# Side-chain preferences of a minibinder against a bacterial DUF427 protein

A tryptophan in a surface loop marks the binding site on the target, a bacterial DUF427 domain-containing protein. Other aromatic rings, a proline and several polar side chains complete the site. Variants of an 87-residue minibinder are compared here in turn, each with the running best. All structures and outcomes are computed predictions, and none has been checked by experiment.

Target sequence: MPVATWNGQEIARSNDTVVVEGNHYFPADSVDPALLEDSATHSNCPWKGVASYKTLVVDGKRNVDAVWYYPEPKSAAAEIKDRYAFWKGVTVE

Starting binder sequence: GIIVIEVKVEEATEEEVDRKMREVYKAMAEELREEAKGRPAKQKIRVRFRDKDGELVAVYNQEIELDPNGKPGPHRTFGPDETLNLN

A model of the two together, with the target as the first chain:
């Protein structure tokens, strides 16, 4: 079962992840919204569309833009719509 | 440094350019992972798409960044992407 961890805290756990380009995309409801802070950062993937970001906040420590997701993906990435992926020191095992 | 990649497409459509961009990104990320030997790394790539007549139809400015385990993070831009004359 994939588990995302950062700063000693379990961020997400799910058997219902989608793997794309080596990244697990977790159901949004597998992450406690109290751990997330909105971010104004966006980036463009030519085939997935525009990524949005969130910042992880654990015990007052911030991991800026460590979470990304696609709220309006292009058709080739429809299966990962609104799912969360993690990087920047977040481990997924 | 920026690695500039020239790609020809048979048809200047969004679908064909997207398919080729996905392939290019994957190949460059794999190459970066091999060069970095599992360490964190990043590489800027500029992919220039041309149609059969040589006309520039898209430019994507993407930075590949690998996490400490060598896997790519999100697609990120380092300059404006442009789509020109796509159908």
């Amino acid at each position: 079962m994939p588990v995302a961890t950062w700063n000693g805290q379990e961020i997400a756990r799910s058997n219902d992840t989608v793997v794309v380009e080596g990244n697990h995309y977790f159901p949004a409801d597998s992450v406690d919204p109290a751990l997330l802070e909105d971010s104004a950062t966006h980036s463009n993937c030519p085939w997935k569309g525009v990524a949005s970001y969130k910042t992880l906040v654990v015990d007052g420590k911030r991991n800026v833009d460590a979470v990304w997701y696609y709220p309006e993906p292009k058709s080739a990435a429809a299966e990962i719509k609104d799912r969360y992926a993690f990087w920047k020191g977040v481990t997924v095992e | 440094g920026i690695i500039v990649i020239e790609v020809k497409v048979e048809e200047a459509t969004e679908e064909e350019v997207d398919r080729k961009m996905r392939e290019v990104y994957k190949a460059m990320a794999e190459e970066l992972r091999e060069e970095a030997k599992g360490r964190p790394a990043k590489q800027k790539i500029r992919v220039r798409f041309r149609d059969k007549d040589g006309e520039l139809v898209a430019v994507y400015n993407q930075e590949i960044e690998l996490d400490p385990n060598g896997k790519p993070g999100p697609h990120r831009t380092f300059g404006p992407d442009e789509t020109l004359n796509l159908n």

In the starting model, the binder's first helix lies against target Pro46, Trp47 and Lys74, and its third strand meets target Pro46 and Trp87. The following loop sets binder Pro74 against target Tyr53, Trp68 and Trp87.

## The first helix and the binding loop

The helix substitution D18Q is predicted to leave binding essentially unchanged. Glutamine rests on target Trp47 as aspartate does but, being neutral, gives up the salt bridge to target Lys74. Binder Glu14 also loses its bridge to that lysine, while a new one between binder Arg22 and target Glu21 may compensate. The starting design remains the running best.

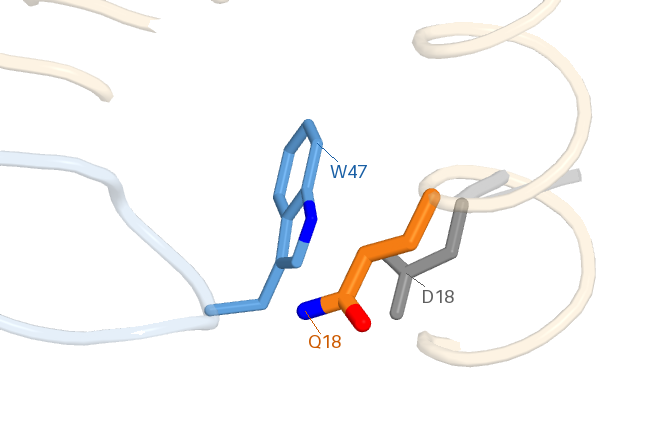
D18Q beside target Trp47, with the old binder laid onto the new pose; close-ups show the old side chain in gray, the new one in orange and target residues in blue. Throughout, dashed lines are the polar contacts of just the one model drawn; only those that persist from model to model count as bonds in the text.

The variant combining Y60M in the third strand with G73F and P74W in the loop is predicted to bind far worse. Before the change, binder Tyr60 lies on target Pro46, Gly73 grazes target Asn23, Trp68 and Trp87, and Pro74 sits among the target's aromatic rings. The variant cannot be placed reliably, so its contacts are unknown. Bulky rings may crowd the site or distort a turn shaped by glycine and proline.

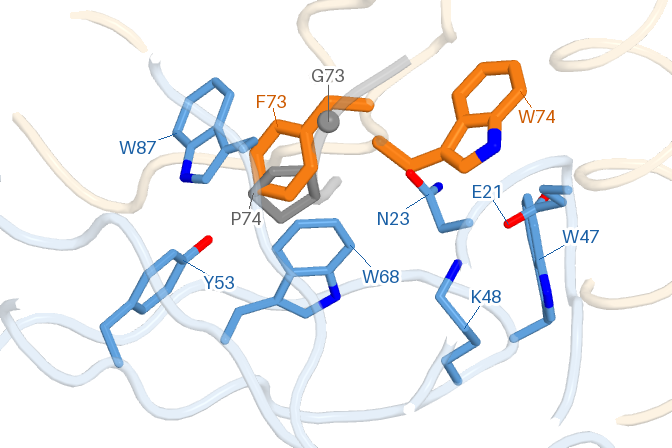
P74W and G73F with target Glu21, Asn23, Trp47, Lys48, Tyr53, Trp68 and Trp87.

Together, the loop substitutions P68E and P72V are predicted to boost binding. Binder Glu68 reaches target Gly89, whereas the proline has no lasting contact. Val72 keeps the backbone hydrogen bond to target Asn23, although binder Lys71 loses its own bond to that residue. Removing prolines may let the loop settle more comfortably, but neither substitution can be credited alone. Both enter the running best.

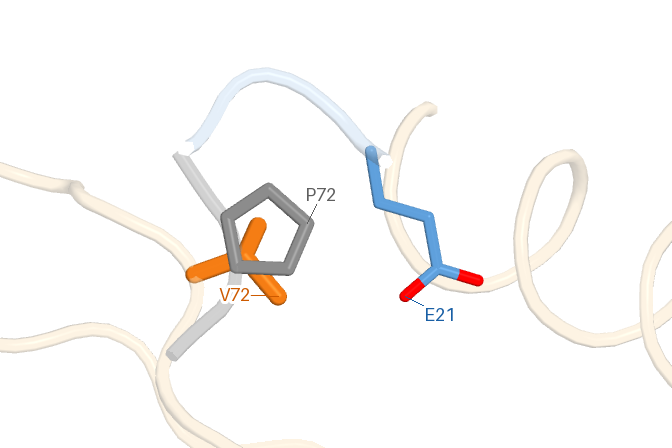
P72V shown with target Glu21.

## The third strand and its surroundings

A variant with E14W in the helix, Y60F in the strand and D67Y in the loop is predicted to bind worse. Binder Trp14 only brushes target Lys74, losing the salt bridge, while Phe60 stays on target Pro46. Tyr67 trades the aspartate's hydrogen bonds to the backbone of target Lys88 and Gly89 for bonds to target Asn23 and the Phe86 backbone, and leans on Trp87. The new contacts apparently do not repay the losses.

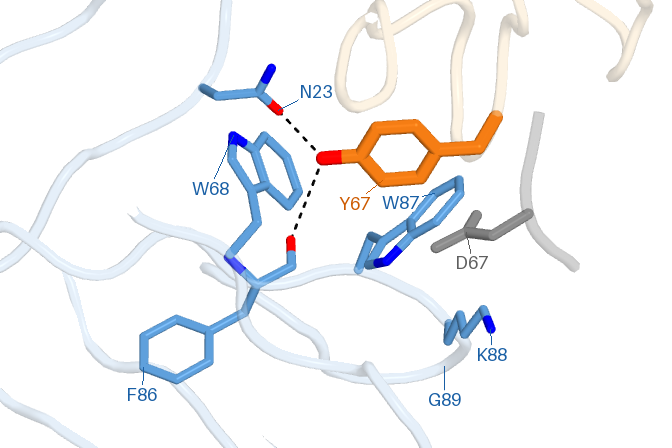
D67Y among target Asn23, Trp68, Phe86, Trp87, Lys88 and Gly89.

Pairing E65V in the strand with D81V in the loop is predicted to destabilize the complex greatly. Binder residue 65 touches target Trp87 either way, and residue 81 has no persistent target contact in either form. Binder Gln62 loses its hydrogen bond to the backbone of target Asn44, but the contacts do not explain so large an effect.

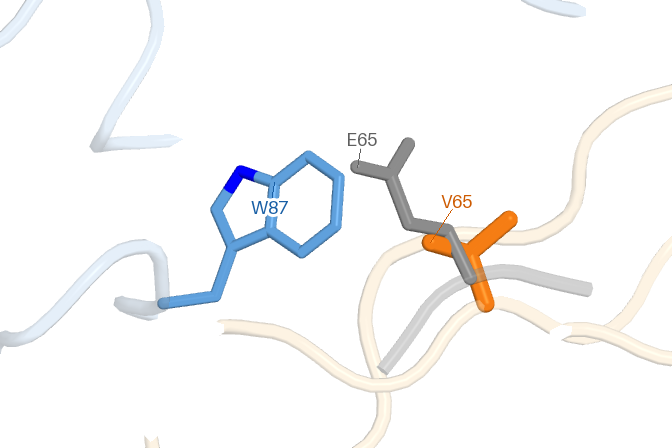
E65V next to target Trp87.

R22W in the helix and Y60W in the strand are jointly predicted to diminish binding sharply. Binder residue 22 moves from target Trp47 to Glu21, while Trp60 remains on target Pro46. Although the binder loop gains hydrogen bonds, binder Asp18, Met21 and Gln62 lose their respective links to target Lys74, Pro46 and Asn44. The large indole rings may push the helix and strand out of position.

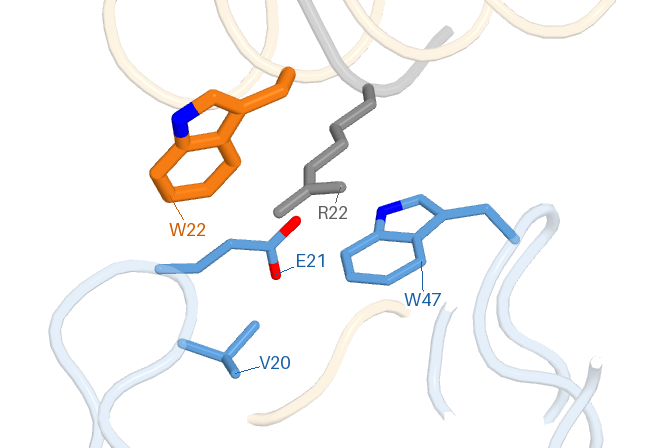
R22W with target Val20, Glu21 and Trp47.

## The aromatic cluster and the Pro46–Trp47 patch

The loop variant with E68N and P74V is predicted to bind far worse. In the running best, binder Glu68 meets target Gly89 and Pro74 nestles against target Tyr53, Trp68 and Trp87; the variant yields no trustworthy arrangement to compare. Proline's rigid ring often stacks well on aromatic faces, so its loss is a plausible cause, though E68N may contribute.

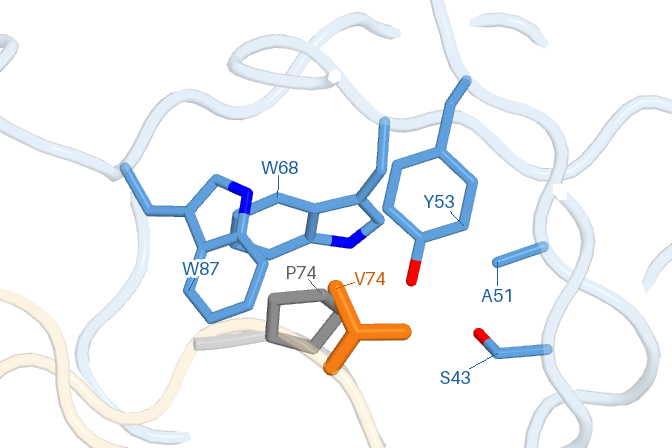
P74V with target Ser43, Ala51, Tyr53, Trp68 and Trp87.

Combining D18L, E65V and V72A, across helix, strand and loop, is predicted to destabilize the complex. Binder Leu18 keeps contact with target Trp47 but cannot form a salt bridge to target Lys74, and the bridge from binder Glu14 also disappears. Val65 stays on target Trp87, while Ala72 only skims that ring and lacks the backbone hydrogen bond to target Asn23. These polar losses may outweigh the hydrogen bonds gained elsewhere in the loop.

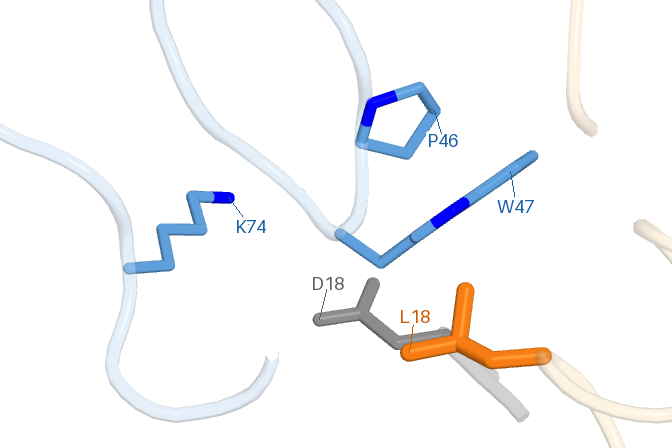
D18L near target Pro46, Trp47 and Lys74.

The single helix substitution M21Y is predicted to stabilize the complex. Methionine contacts only target Pro46, whereas tyrosine covers Trp47 as well, suggesting that a flat ring suits this patch. Binder Thr77 gains a hydrogen bond to the backbone of target Asn44, and binder Asp18 loses its salt bridge to target Lys74. M21Y is carried forward.

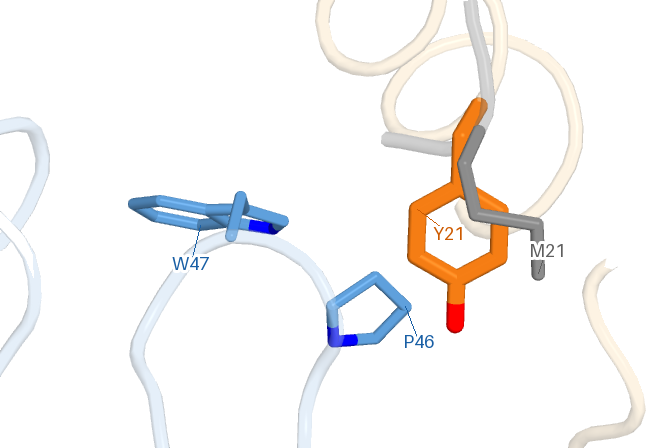
M21Y against target Pro46 and Trp47.

## Polar residues of the binding loop

The loop substitutions D67H and K71H are predicted to diminish binding greatly. Binder His67 still touches target Trp87 but lacks the aspartate's hydrogen bonds to the backbone of target Lys88 and Gly89. His71 leaves target Trp87 and hardly reaches Asn23, and binder Glu68 parts from target Gly89. A small carboxylate is well suited to backbone amides, which may explain why both variants lacking Asp67 fare poorly.

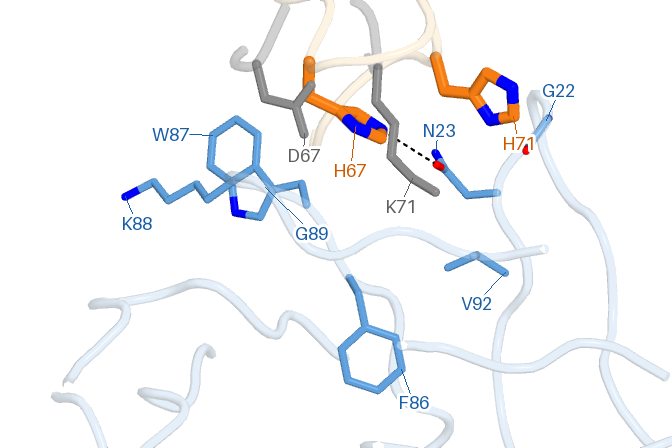
D67H and K71H with target Asn23, Phe86, Trp87, Lys88 and Gly89.

With V72L and H75M, both in the loop, the design is predicted to bind worse. Binder Leu72 preserves the backbone hydrogen bond to target Asn23. His75 hydrogen-bonds to target Glu21 and Lys48 and, through its backbone, to target Ser43, whereas methionine offers only packing against target Cys45, Pro46 and Trp47. The polar target residues probably favor a partner that can donate and accept hydrogen bonds.

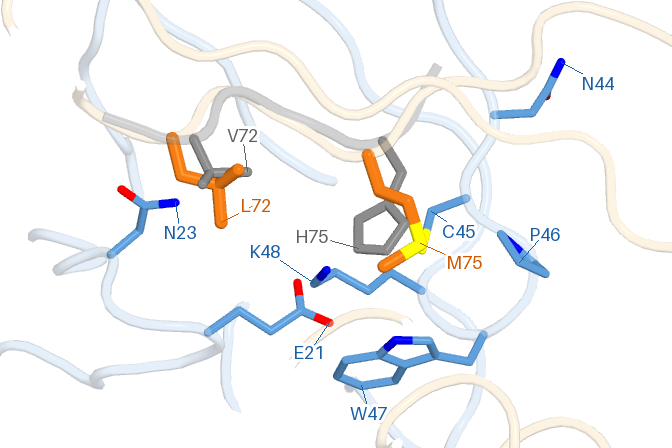
H75M and V72L with target Glu21, Asn23, Cys45, Pro46, Trp47 and Lys48.

The loop variant carrying E68Y and K71V is predicted to bind about as well as the running best and is not retained. Binder Tyr68 takes over the contact with target Gly89, and Val71 the contact with target Trp87. Neither contact appears to require a charge, although opposing effects could cancel.

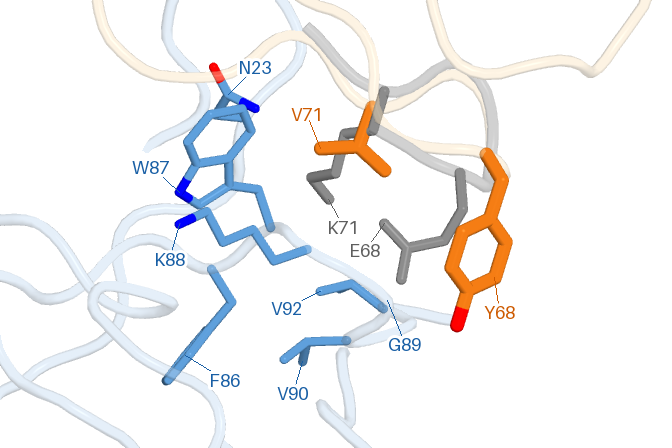
K71V and E68Y with target Asn23, Trp87, Lys88, Gly89 and Val92.

## The helix face and the loop flanks

On its own, D18L is predicted to make little difference to binding and is not kept. Binder Asp18 has no salt bridge to lose in this running best, and leucine extends its contact from target Trp47 to Pro46. The result hints that the earlier decline with D18L owes more to the accompanying substitutions, though the background differs.

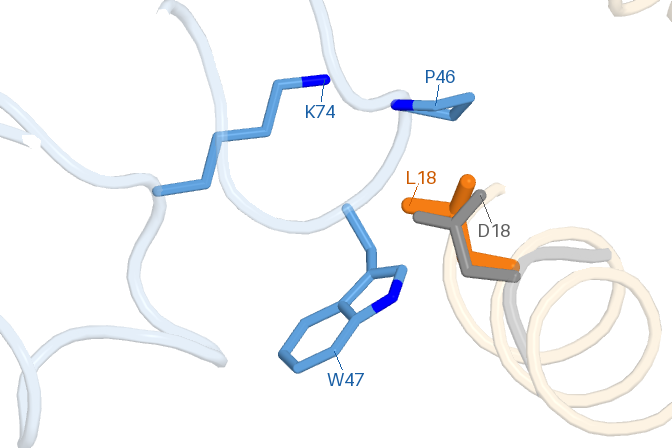
D18L alongside target Pro46, Trp47 and Lys74.

Y21L, E65V and R76K together are predicted to destabilize the complex severely. In the binder helix, Leu21 reaches target Pro46 but not Trp47, and Glu14 loses its salt bridge to target Lys74. In the strand, Val65 remains on target Trp87; in the loop, Lys76 loosens the arginine's contact with target Ser43. Losing the aromatic ring probably matters, but every variant containing E65V also does worse.

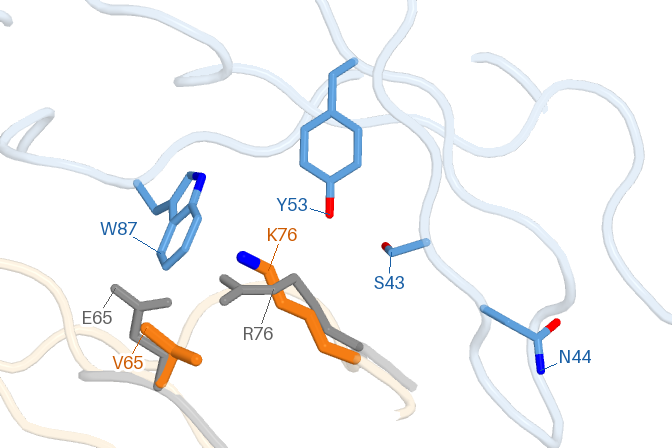
R76K and E65V with target Ser43, Asn44, Tyr53 and Trp87.

The helix substitutions E14I and Y25I, with K71R in the loop, are predicted to diminish binding. Neither isoleucine engages the target, so the salt bridge from binder Glu14 to target Lys74 is lost, as is the faint contact of binder Tyr25 with target Glu21. Arg71 hydrogen-bonds to target Asn23 and lies on Trp87 and Val92, but binder His75 loses its bonds to target Ser43 and Lys48. A gain in one part of the loop may thus disturb another.

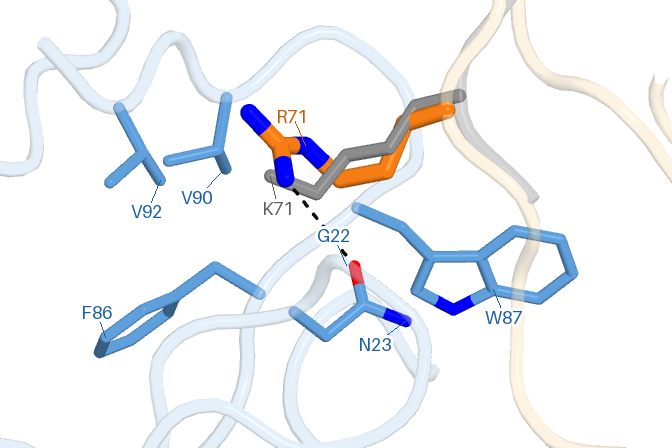
K71R with target Gly22, Asn23, Phe86, Trp87, Val90 and Val92.

The variant with R76I and T77S in the loop and L84F in the fourth strand is predicted to bind better and becomes the running best. Binder Ile76 exchanges the arginine's packing on target Ser43 for glancing contacts with Ser43, Asn44, Tyr53 and Trp87. Ser77 loses the hydrogen bond to target Asn44, and Phe84 makes no sustained target contact. These local changes do not explain the gain, which may be indirect: binder Asp18 regains its salt bridge to target Lys74, and binder Asp81 hydrogen-bonds to target Asn44.

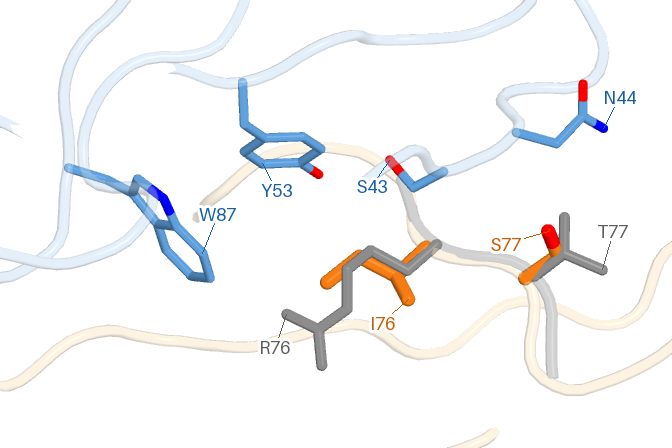
R76I and T77S with target Ser43, Asn44, Tyr53 and Trp87.

## The whole interface

The overall best design carries M21Y, P68E, P72V, R76I, T77S and L84F. It is predicted to bind far better than the start, and its interface is modelled with confidence.

Final binder sequence: GIIVIEVKVEEATEEEVDRKYREVYKAMAEELREEAKGRPAKQKIRVRFRDKDGELVAVYNQEIELDENGKVGPHISFGPDETFNLN

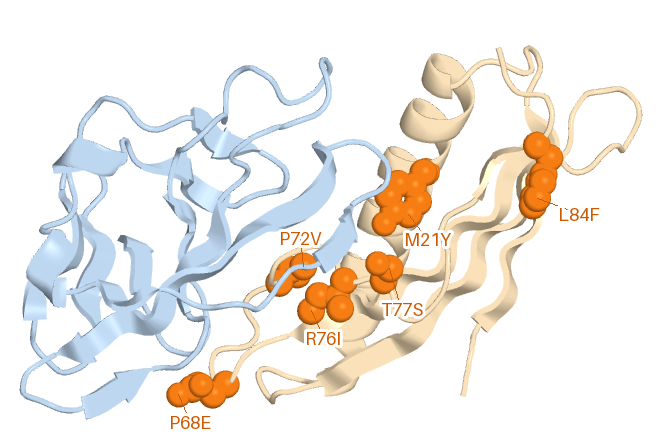
The final complex, with the target in pale blue, the binder in pale orange and side chains that differ from the start as orange spheres.

The predictions favor an aromatic ring at binder position 21 spanning target Pro46 and Trp47, the only gain traced to a single substitution. Evidence from combined substitutions supports a compact binder Pro74 in the aromatic cluster, His75 bonding to target Glu21 and Lys48, Asp67 facing the backbone of target Lys88 and Gly89, and Glu14 paired with target Lys74. Replacing the prolines at binder positions 68 and 72 is favored as a pair, and positions 18, 68 and 71 tolerate some uncharged side chains.

The predictions disfavor variants that put bulky rings at binder positions 73 and 74, place tryptophans at 22 and 60, replace Glu65 with valine, or trade the hydrogen bonds of Asp67 or His75 for packing alone.